The target is an acyl-CoA thioester hydrolase of the YbgC/YbaW family from Akkermansia.

Target sequence: MNENYPCMPFVRTRQVAFHDTDASGVAHFTRLLCLVEEVEHEYLRSRGLEVLSPDCGWPRVHVEVDYSSSAGLGDWLSIELSLGHVGTSSLEWKFAVFHSERPVMQGRYVVVRVGRGGKPQAISEAEKECLISGFSKEGNACK

Starting nanobody binder, numbered sequentially rather than by an antibody scheme: QVQLVESGGGLVQPGRSLRLSCAASGYDISYSESAWYRQAPGKQRELVASIYPDGSTKYADSVKGRFTISRDNGKNTVYLQMNSLKPEDTAVYYCNVGGRAYWGQGTQVTVSS

Structure prediction before any mutation:
């Protein structure tokens, strides 16, 4: 298999809601990050992985974002999410947000897998396969 | 994997109608914007119509009143009904889902006498 076999992002469209905006009608930068997080959670659930339980969590430990343009109330945003580095107990998520073809923001963040008591926990090989296969043409199904 | 397969293009006389279909697999189109773009020889690709998750639509001025975008989420298919076709509508029409993410290979529409 080609190492660069086409990897399609996980994509969702979200509309900027009133509660996402400040008094100017522009989406607050932290609210845009929350929309990305919702997409990440949707991805995890779509692969049969837990977002949060007594035995599972994914706290953020690093975030980098470049903002290119604003989004206003009612704008439909395309949110592209992809998986970067997969560590022993960490995941790098990459994202890009567009209004039509206009870039709004892009970046990456790192989450760490934790288990009971909030202690770092390794991501199993089965879980890694589930995570990765959702972004590959011939990835294994997670059932 | 995600595949978008367009069909329904062809050669037609001015004033006639065509219906384009875009069958998607590997992705539930209800989650994202679906759109039709077109590109005529030697020209930039342009948006023709979009449909959003809530069912709202947007059209290029050149096609308003003549073209209708729709979708059937149960069949995971996006449609473009093209009425009152003009020679200026001659182009390759591309199905697009998820903004920049997924593109079909295109279907040729030729309007000439």
């Amino acid at each position: 298999m080609n190492e660069n076999y086409p990897c399609m992002p996980f994509v969702r469209t979200r509309q900027v809601a009133f509660h996402d905006t400040d008094a100017s009608g522009v989406a607050h930068f932290t609210r845009l990050l929350c929309l990305v997080e919702e997409v990440e959670h949707e991805y995890l659930r779509s692969r049969g992985l837990e977002v949060l339980s007594p035995d599972c969590g994914w706290p953020r430990v690093h975030v980098e974002v470049d903002y290119s343009s604003s989004a206003g109330l009612g704008d439909w945003l395309s949110i592209e999410l992809s998986l970067g580095h997969v560590g022993t107990s960490s995941l790098e998520w990459k994202f890009a947000v567009f209004h039509s073809e206009r870039p709004v923001m892009q970046g990456r963040y790192v989450v760490v897998r934790v288990g009971r008591g909030g202690k770092p926990q390794a991501i199993s090989e089965a879980e890694k396969e589930c995570l990765i296969s959702g972004f590959s043409k011939e990835g294994n199904a997670c059932k | 994997q995600v595949q978008l397969v367009e069909s329904g293009g062809g050669l037609v006389q001015p004033g006639r109608s065509l219906r384009l279909s875009c069958a998607a697999s590997g992705y539930d189109i209800s989650y994202s914007e679906s759109a039709w773009y077109r590109q005529a020889p030697g020209k930039q690709r342009e948006l023709v119509a979009s449909i959003y998750p809530d069912g709202s639509t947007k059209y290029a001025d050149s096609v308003k009143g003549r073209f209708t975008i729709s979708r059937d989420n149960g069949k995971n298919t996006v449609y473009l009904q093209m009425n009152s076709l003009k020679p200026e509508d001659t182009a390759v029409y591309y199905c697009n889902v998820g903004g920049r993410a997924y593109w079909g290979q295109g279907t040729q529409v030729t309007v000439s006498s």

Every structure and binding outcome here is a computed prediction, and none has been measured.

## Mutant 1

Problem: The starting binder is the template, and it changes from Y to R at position 31, in CDR1. Y31 rests against target R12 and shares a backbone hydrogen bond with target T13. How does arginine fare?

Solution: The result is a predicted loss, and the template stays. No reliable binding pose emerges. A positive charge beside target R12 may be a cost in this template, though no contacts are available to confirm that.

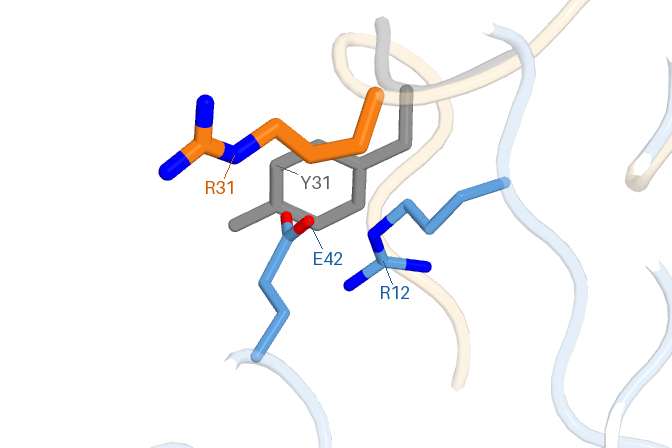
Y to R at position 31 with target R12 and E42, showing the old side chain in gray, the new in orange and target residues in blue. Each close-up shows one of several predicted models, with close polar atoms joined by dashes; the text follows the consensus of the predictions, so the two can differ.

## Mutant 2

Problem: The mutations are D to N at position 54 (CDR2) and Y to M at position 102 (CDR3). D54 lies against target W76. Y102 touches target M8 and V11 and hydrogen-bonds to the backbone of target P9. What follows?

Solution: A predicted gain makes this the template. N54 stays against W76, M102 keeps only M8, and binder Y37 loses its hydrogen bond to target E101. A neutral amide may suit the tryptophan better, but the contacts do not explain the gain, and neither mutation can claim it alone.

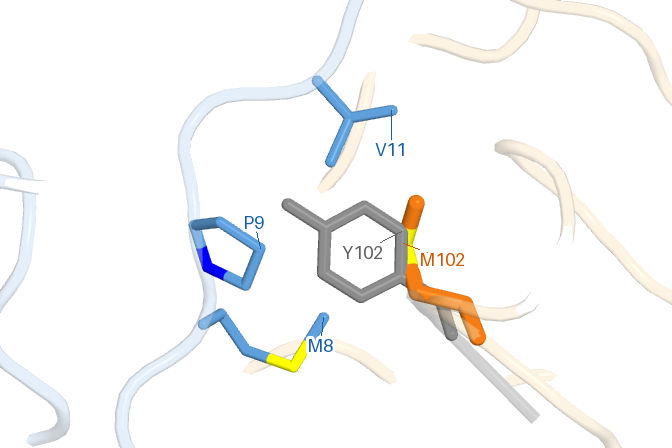
Y to M at position 102, with target M8, P9 and V11.

## Mutant 3

Problem: The binder goes from Y to W at position 31, where tyrosine meets target R12 and the backbone of T13. Does a larger ring matter?

Solution: Predicted binding is essentially unchanged, so the template stands. W31 makes the same contacts. Either ring can lie along an arginine, and the backbone bond needs no particular side chain.

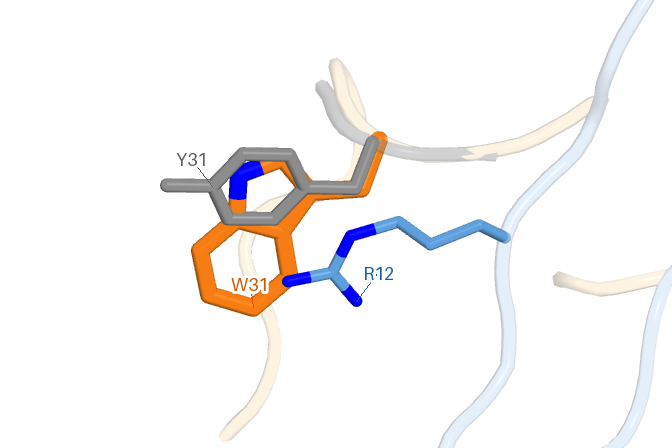
Y to W at position 31, with target R12.

## Mutant 4

Problem: This mutant pairs P to W at position 53 (CDR2) with R to V at position 100 (CDR3). P53 nestles against target T13 and W76, while R100 forms a salt bridge with target E80 and leans on F98. What is the effect?

Solution: The pair brings a large predicted loss and is dropped. The binder cannot be placed with confidence. Tryptophan may crowd the proline's niche, and valine cannot form the salt bridge; either could be responsible.

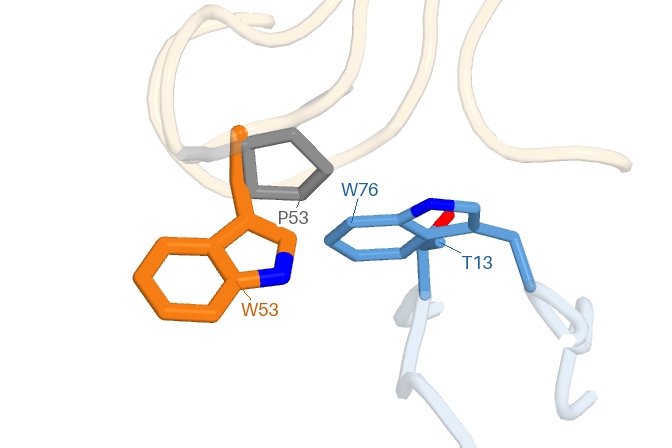
P to W at position 53, overlaid on the template's pose, with target T13 and W76.

## Mutant 5

Problem: The mutation is Y to I at position 52, in CDR2, where tyrosine lies against target W76. What does isoleucine do here?

Solution: It causes a large predicted loss, and Y52 stays. No dependable pose remains. A flat ring probably fits the tryptophan in a way that a short, branched side chain cannot.

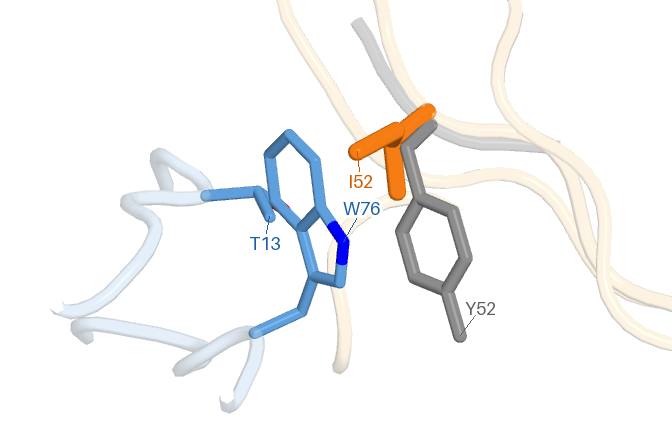
Y to I at position 52, overlaid on the template's pose, with target T13 and W76.

## Mutant 6

Problem: Y to D at position 31 comes with A to E at position 101, in CDR3. Y31 contacts target R12 and T13, while A101 only grazes target M8, V11 and E80. How are these acids received?

Solution: The predicted loss is large, and neither is kept. The complex has no convincing arrangement. D31 might be repelled by target E42, or E101 of the binder by target E80, but the effects cannot be separated.

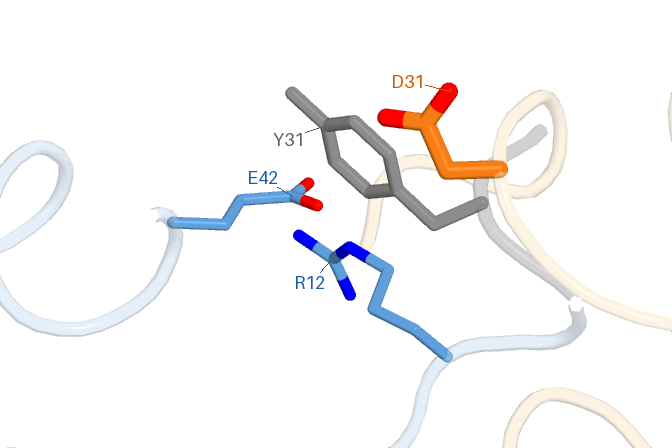
Y to D at position 31, with target R12 and E42.

## Mutant 7

Problem: The binder changes from S to Y at position 32, in CDR1. The serine just brushes target V11, R12 and T13. What comes of an aromatic ring here?

Solution: A large predicted loss leaves the template as it is. No trustworthy pose is found, plausibly because tyrosine is too bulky to fit against this target strand.

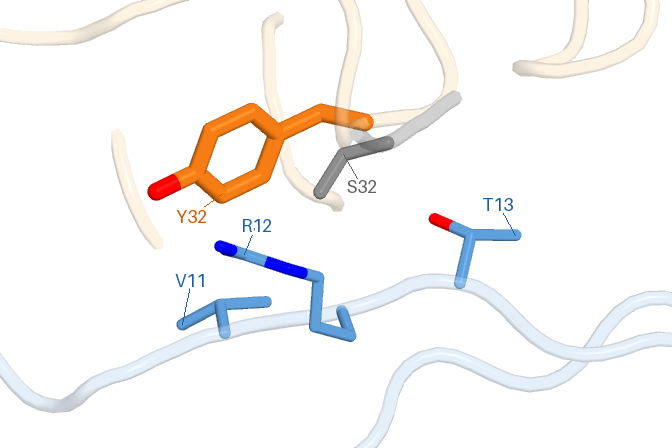
S to Y at position 32, with target V11, R12 and T13.

## Mutant 8

Problem: Now the mutation is S to V at position 32, replacing the same light contact with target V11, R12 and T13. How does valine fare?

Solution: Valine delivers a predicted gain and joins the template. It settles against V11 and R12, although binder G98 loses its backbone hydrogen bond to target S78. A compact nonpolar group seems to fill space that serine leaves open and tyrosine overfills.

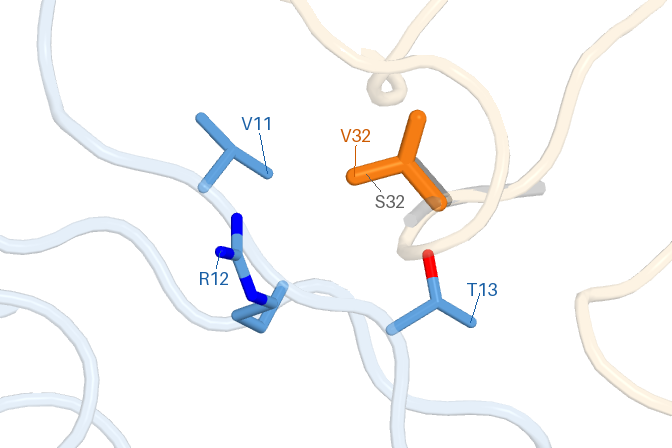
S to V at position 32, with target V11, R12 and T13.

## Mutant 9

Problem: The mutations are Y to Q at position 31 and Y to L at position 52. Y31 meets target R12 and T13, and Y52 meets target W76. What happens when both rings go?

Solution: This is a predicted loss, so both tyrosines stay. Q31 keeps the old contacts and adds a hydrogen bond to target R14, while L52 still touches W76. The contacts do not account for the loss. The missing ring at 52 is a suspect, given mutant 5, but is not isolated here.

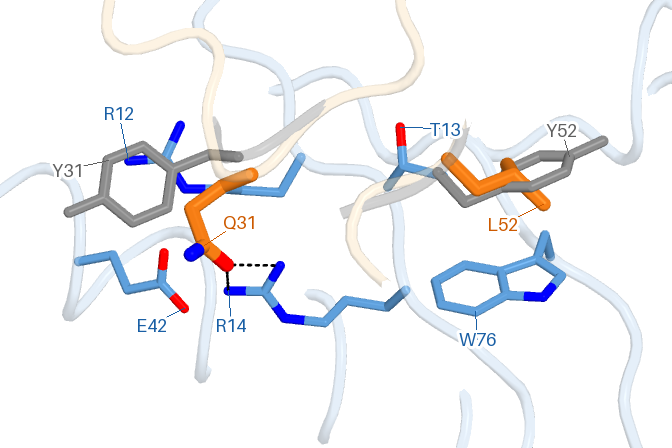
Y to Q at position 31 and Y to L at position 52, with target R12, T13, R14, E42 and W76.

## Mutant 10

Problem: N to D at position 54 and M to Y at position 102 restore the starting residues. N54 touches target W76, and M102 touches target M8. What does the reversal do with V32 present?

Solution: Neither a gain nor a loss is predicted, and the template keeps N54 and M102. D54 touches W76, Y102 holds M8 and regains the bond to P9's backbone, and binder W103 reaches target N2. The advantage in mutant 2 apparently depends on the surrounding sequence.

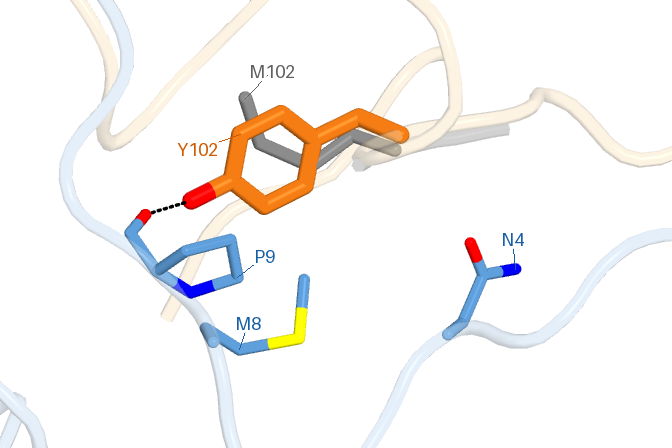
M to Y at position 102, with target N4, M8 and P9.

## Mutant 11

Problem: Y to L at position 31 accompanies Y to H at position 52. The first tyrosine contacts target R12 and T13, the second target W76. How does this pair compare?

Solution: The prediction is about level, and the template is retained. L31 preserves the contacts, while H52 both touches and hydrogen-bonds to W76. Binder Y27 trades its bond to the backbone of target V11 for one to P9, and rests against M8 and V11. Histidine may serve because it still offers a flat ring.

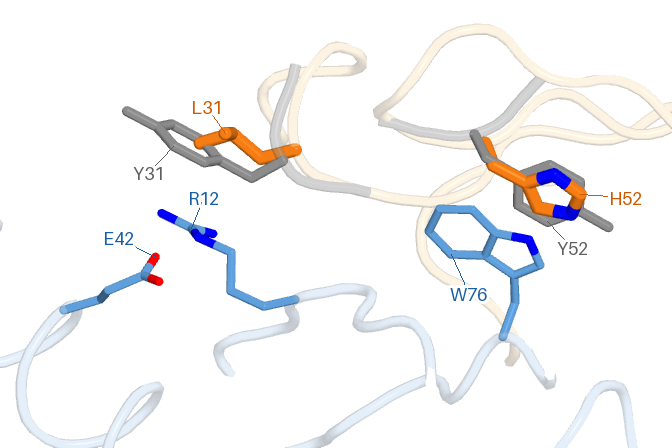
Y to L at position 31 and Y to H at position 52, with target R12, E42 and W76.

## Mutant 12

Problem: This mutant has V to P at position 32 and G to E at position 99, in CDR3. V32 sits against target V11 and R12, and G99 skims target S78. What results?

Solution: Both are discarded after a large predicted loss. No credible pose appears. Proline could distort the backbone that pairs with target T13, while glutamate adds bulk and negative charge near target E80. Either or both may be at fault.

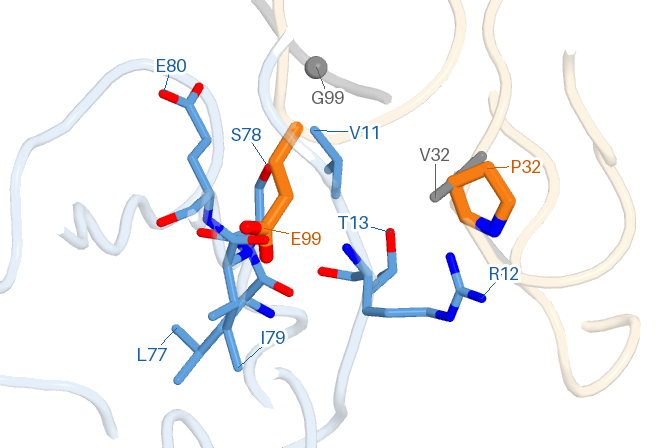
V to P at position 32 and G to E at position 99, overlaid on the template's pose, with target V11 to T13 and L77 to E80.

## Mutant 13

Problem: Y to L at position 31 now comes alone, replacing the ring against target R12, beside the backbone bond to T13. What does leucine itself contribute?

Solution: Predicted binding holds steady, and the template is unchanged. L31 keeps both interactions, so this position seems not to need a ring. The result also suggests that H52 in mutant 11 is roughly neutral.

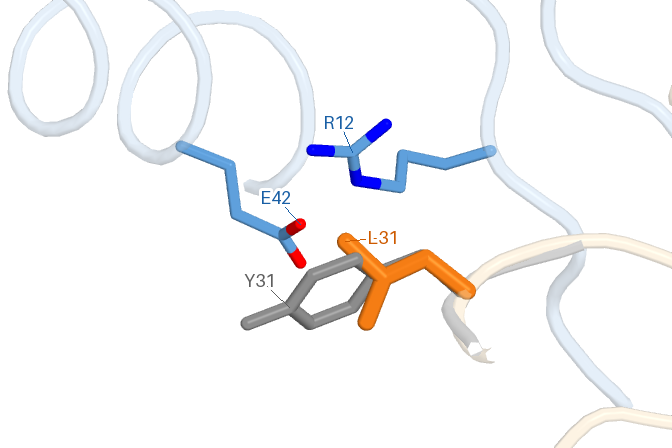
Y to L at position 31, with target R12 and E42.

## Mutant 14

Problem: Y to R at position 31 is combined with M to L at position 102. Y31 contacts target R12 and T13, and M102 contacts target M8. What is the outcome?

Solution: The pair gives a predicted gain and becomes the template. R31 keeps the T13 bond, lies against R12 despite their like charges, and forms a salt bridge with target E42. L102 holds M8, which binder Y27 now touches in place of its bond to target V11. The bridge may offset the repulsion, but the same arginine brings a loss in mutant 1. Its effect may depend on V32, N54 or L102, or the gain may belong to L102 itself.

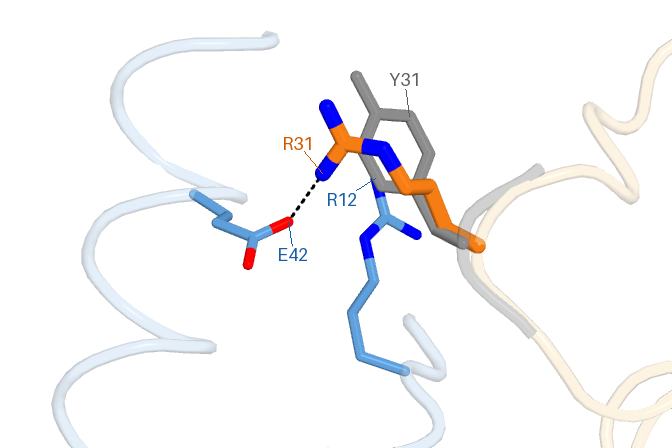
Y to R at position 31, with target R12 and E42.

## Mutant 15

Problem: The mutation is R to F at position 100. The arginine pairs with target E80 and lies against target F98. How does phenylalanine compare?

Solution: R100 stays, because the predicted loss is large. The binder no longer docks convincingly. A ring might suit F98 but cannot pair with E80, so the salt bridge probably matters, consistent with mutant 4.

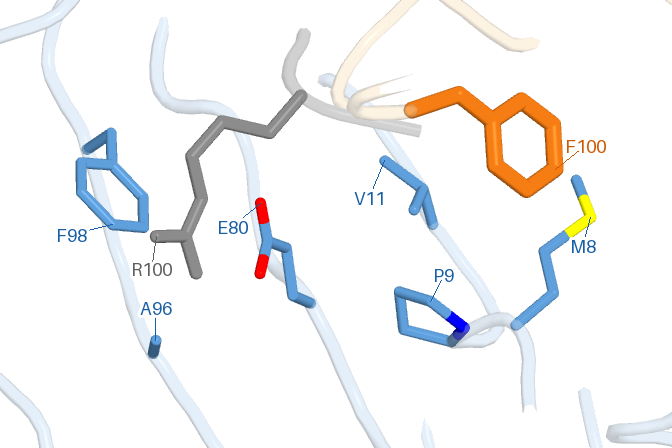
R to F at position 100, overlaid on the template's pose, with target M8, P9, V11, E80, A96 and F98.

## Mutant 16

Problem: CDR1 takes Y to R at position 27 and V to F at position 32. Y27 touches target M8, and V32 touches target V11 and R12. What do these changes do?

Solution: They produce a large predicted loss and are set aside. The pose is left uncertain. F32 probably crowds the strand, as tyrosine seems to in mutant 7, though R27 may also contribute.

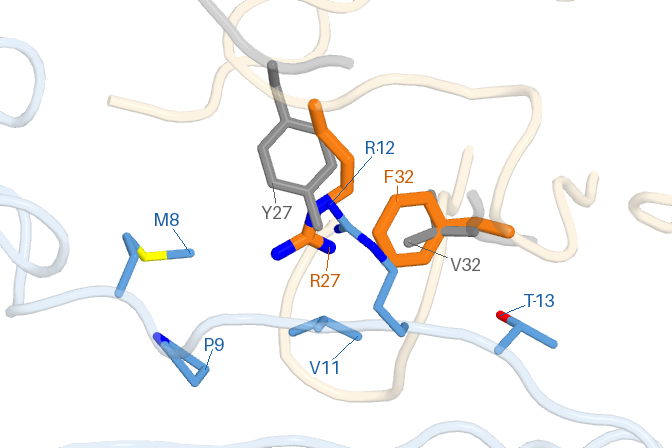
Y to R at position 27 and V to F at position 32, with target M8, P9, V11, R12 and T13.

## Mutant 17

Problem: The binder goes from Y to P at position 27, where the ring rests on target M8. What difference does proline make?

Solution: The prediction hardly moves, and Y27 remains. P27 has no consistent contact with the target, suggesting that the tyrosine contributes little in this template.

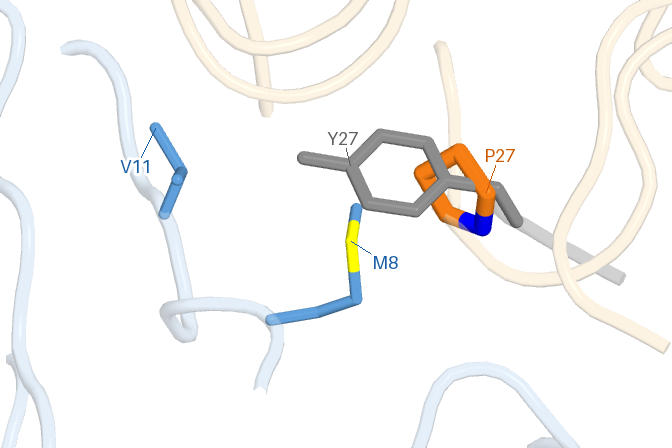
Y to P at position 27, with target M8 and V11.

## What the target wants

The best design is mutant 14, which carries R31, V32, N54 and L102. It shows a large predicted gain over the start, with a confidently modelled interface.

Final sequence: QVQLVESGGGLVQPGRSLRLSCAASGYDISRVESAWYRQAPGKQRELVASIYPNGSTKYADSVKGRFTISRDNGKNTVYLQMNSLKPEDTAVYYCNVGGRALWGQGTQVTVSS

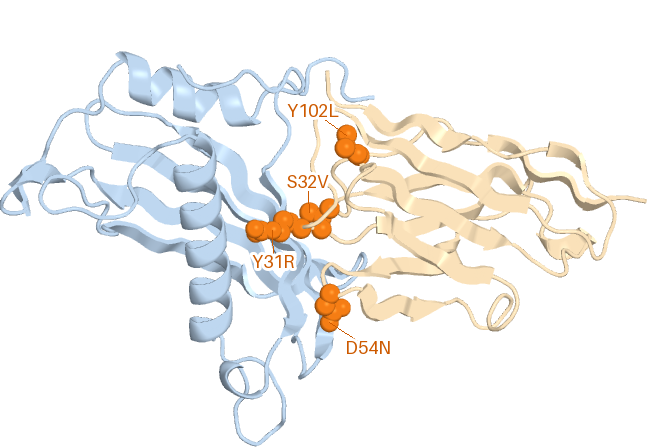
The whole final complex, with the target in pale blue, the binder in pale orange and side chains that differ from the start as orange spheres.

The predictions favor a CDR1 that follows the target strand from V11 to T13, with backbone hydrogen bonds from binder positions 31 and 33 to T13. Position 32 does best with a compact nonpolar side chain, and valine there is the only gain traced to a single mutation. Position 31 accepts Y, W or L, while R can reach target E42 but fares well only in some company.

Against target W76, they favor a ring at binder position 52, either Y or H, alongside P53 and either N or D at 54. In CDR3 they favor R100, paired with target E80 and resting on F98. Target M8 takes a nonpolar contact from L, M or Y at binder position 102. It also meets binder Y27, which appears dispensable, and framework V2, which bonds to the backbone of target K137.

The predictions argue against aromatic bulk at 32, isoleucine at 52 and a nonpolar replacement for R100. Leucine at 52, tryptophan at 53, proline at 32 and acids at 31, 99 or 101 also call for caution, although each appears only alongside another mutation.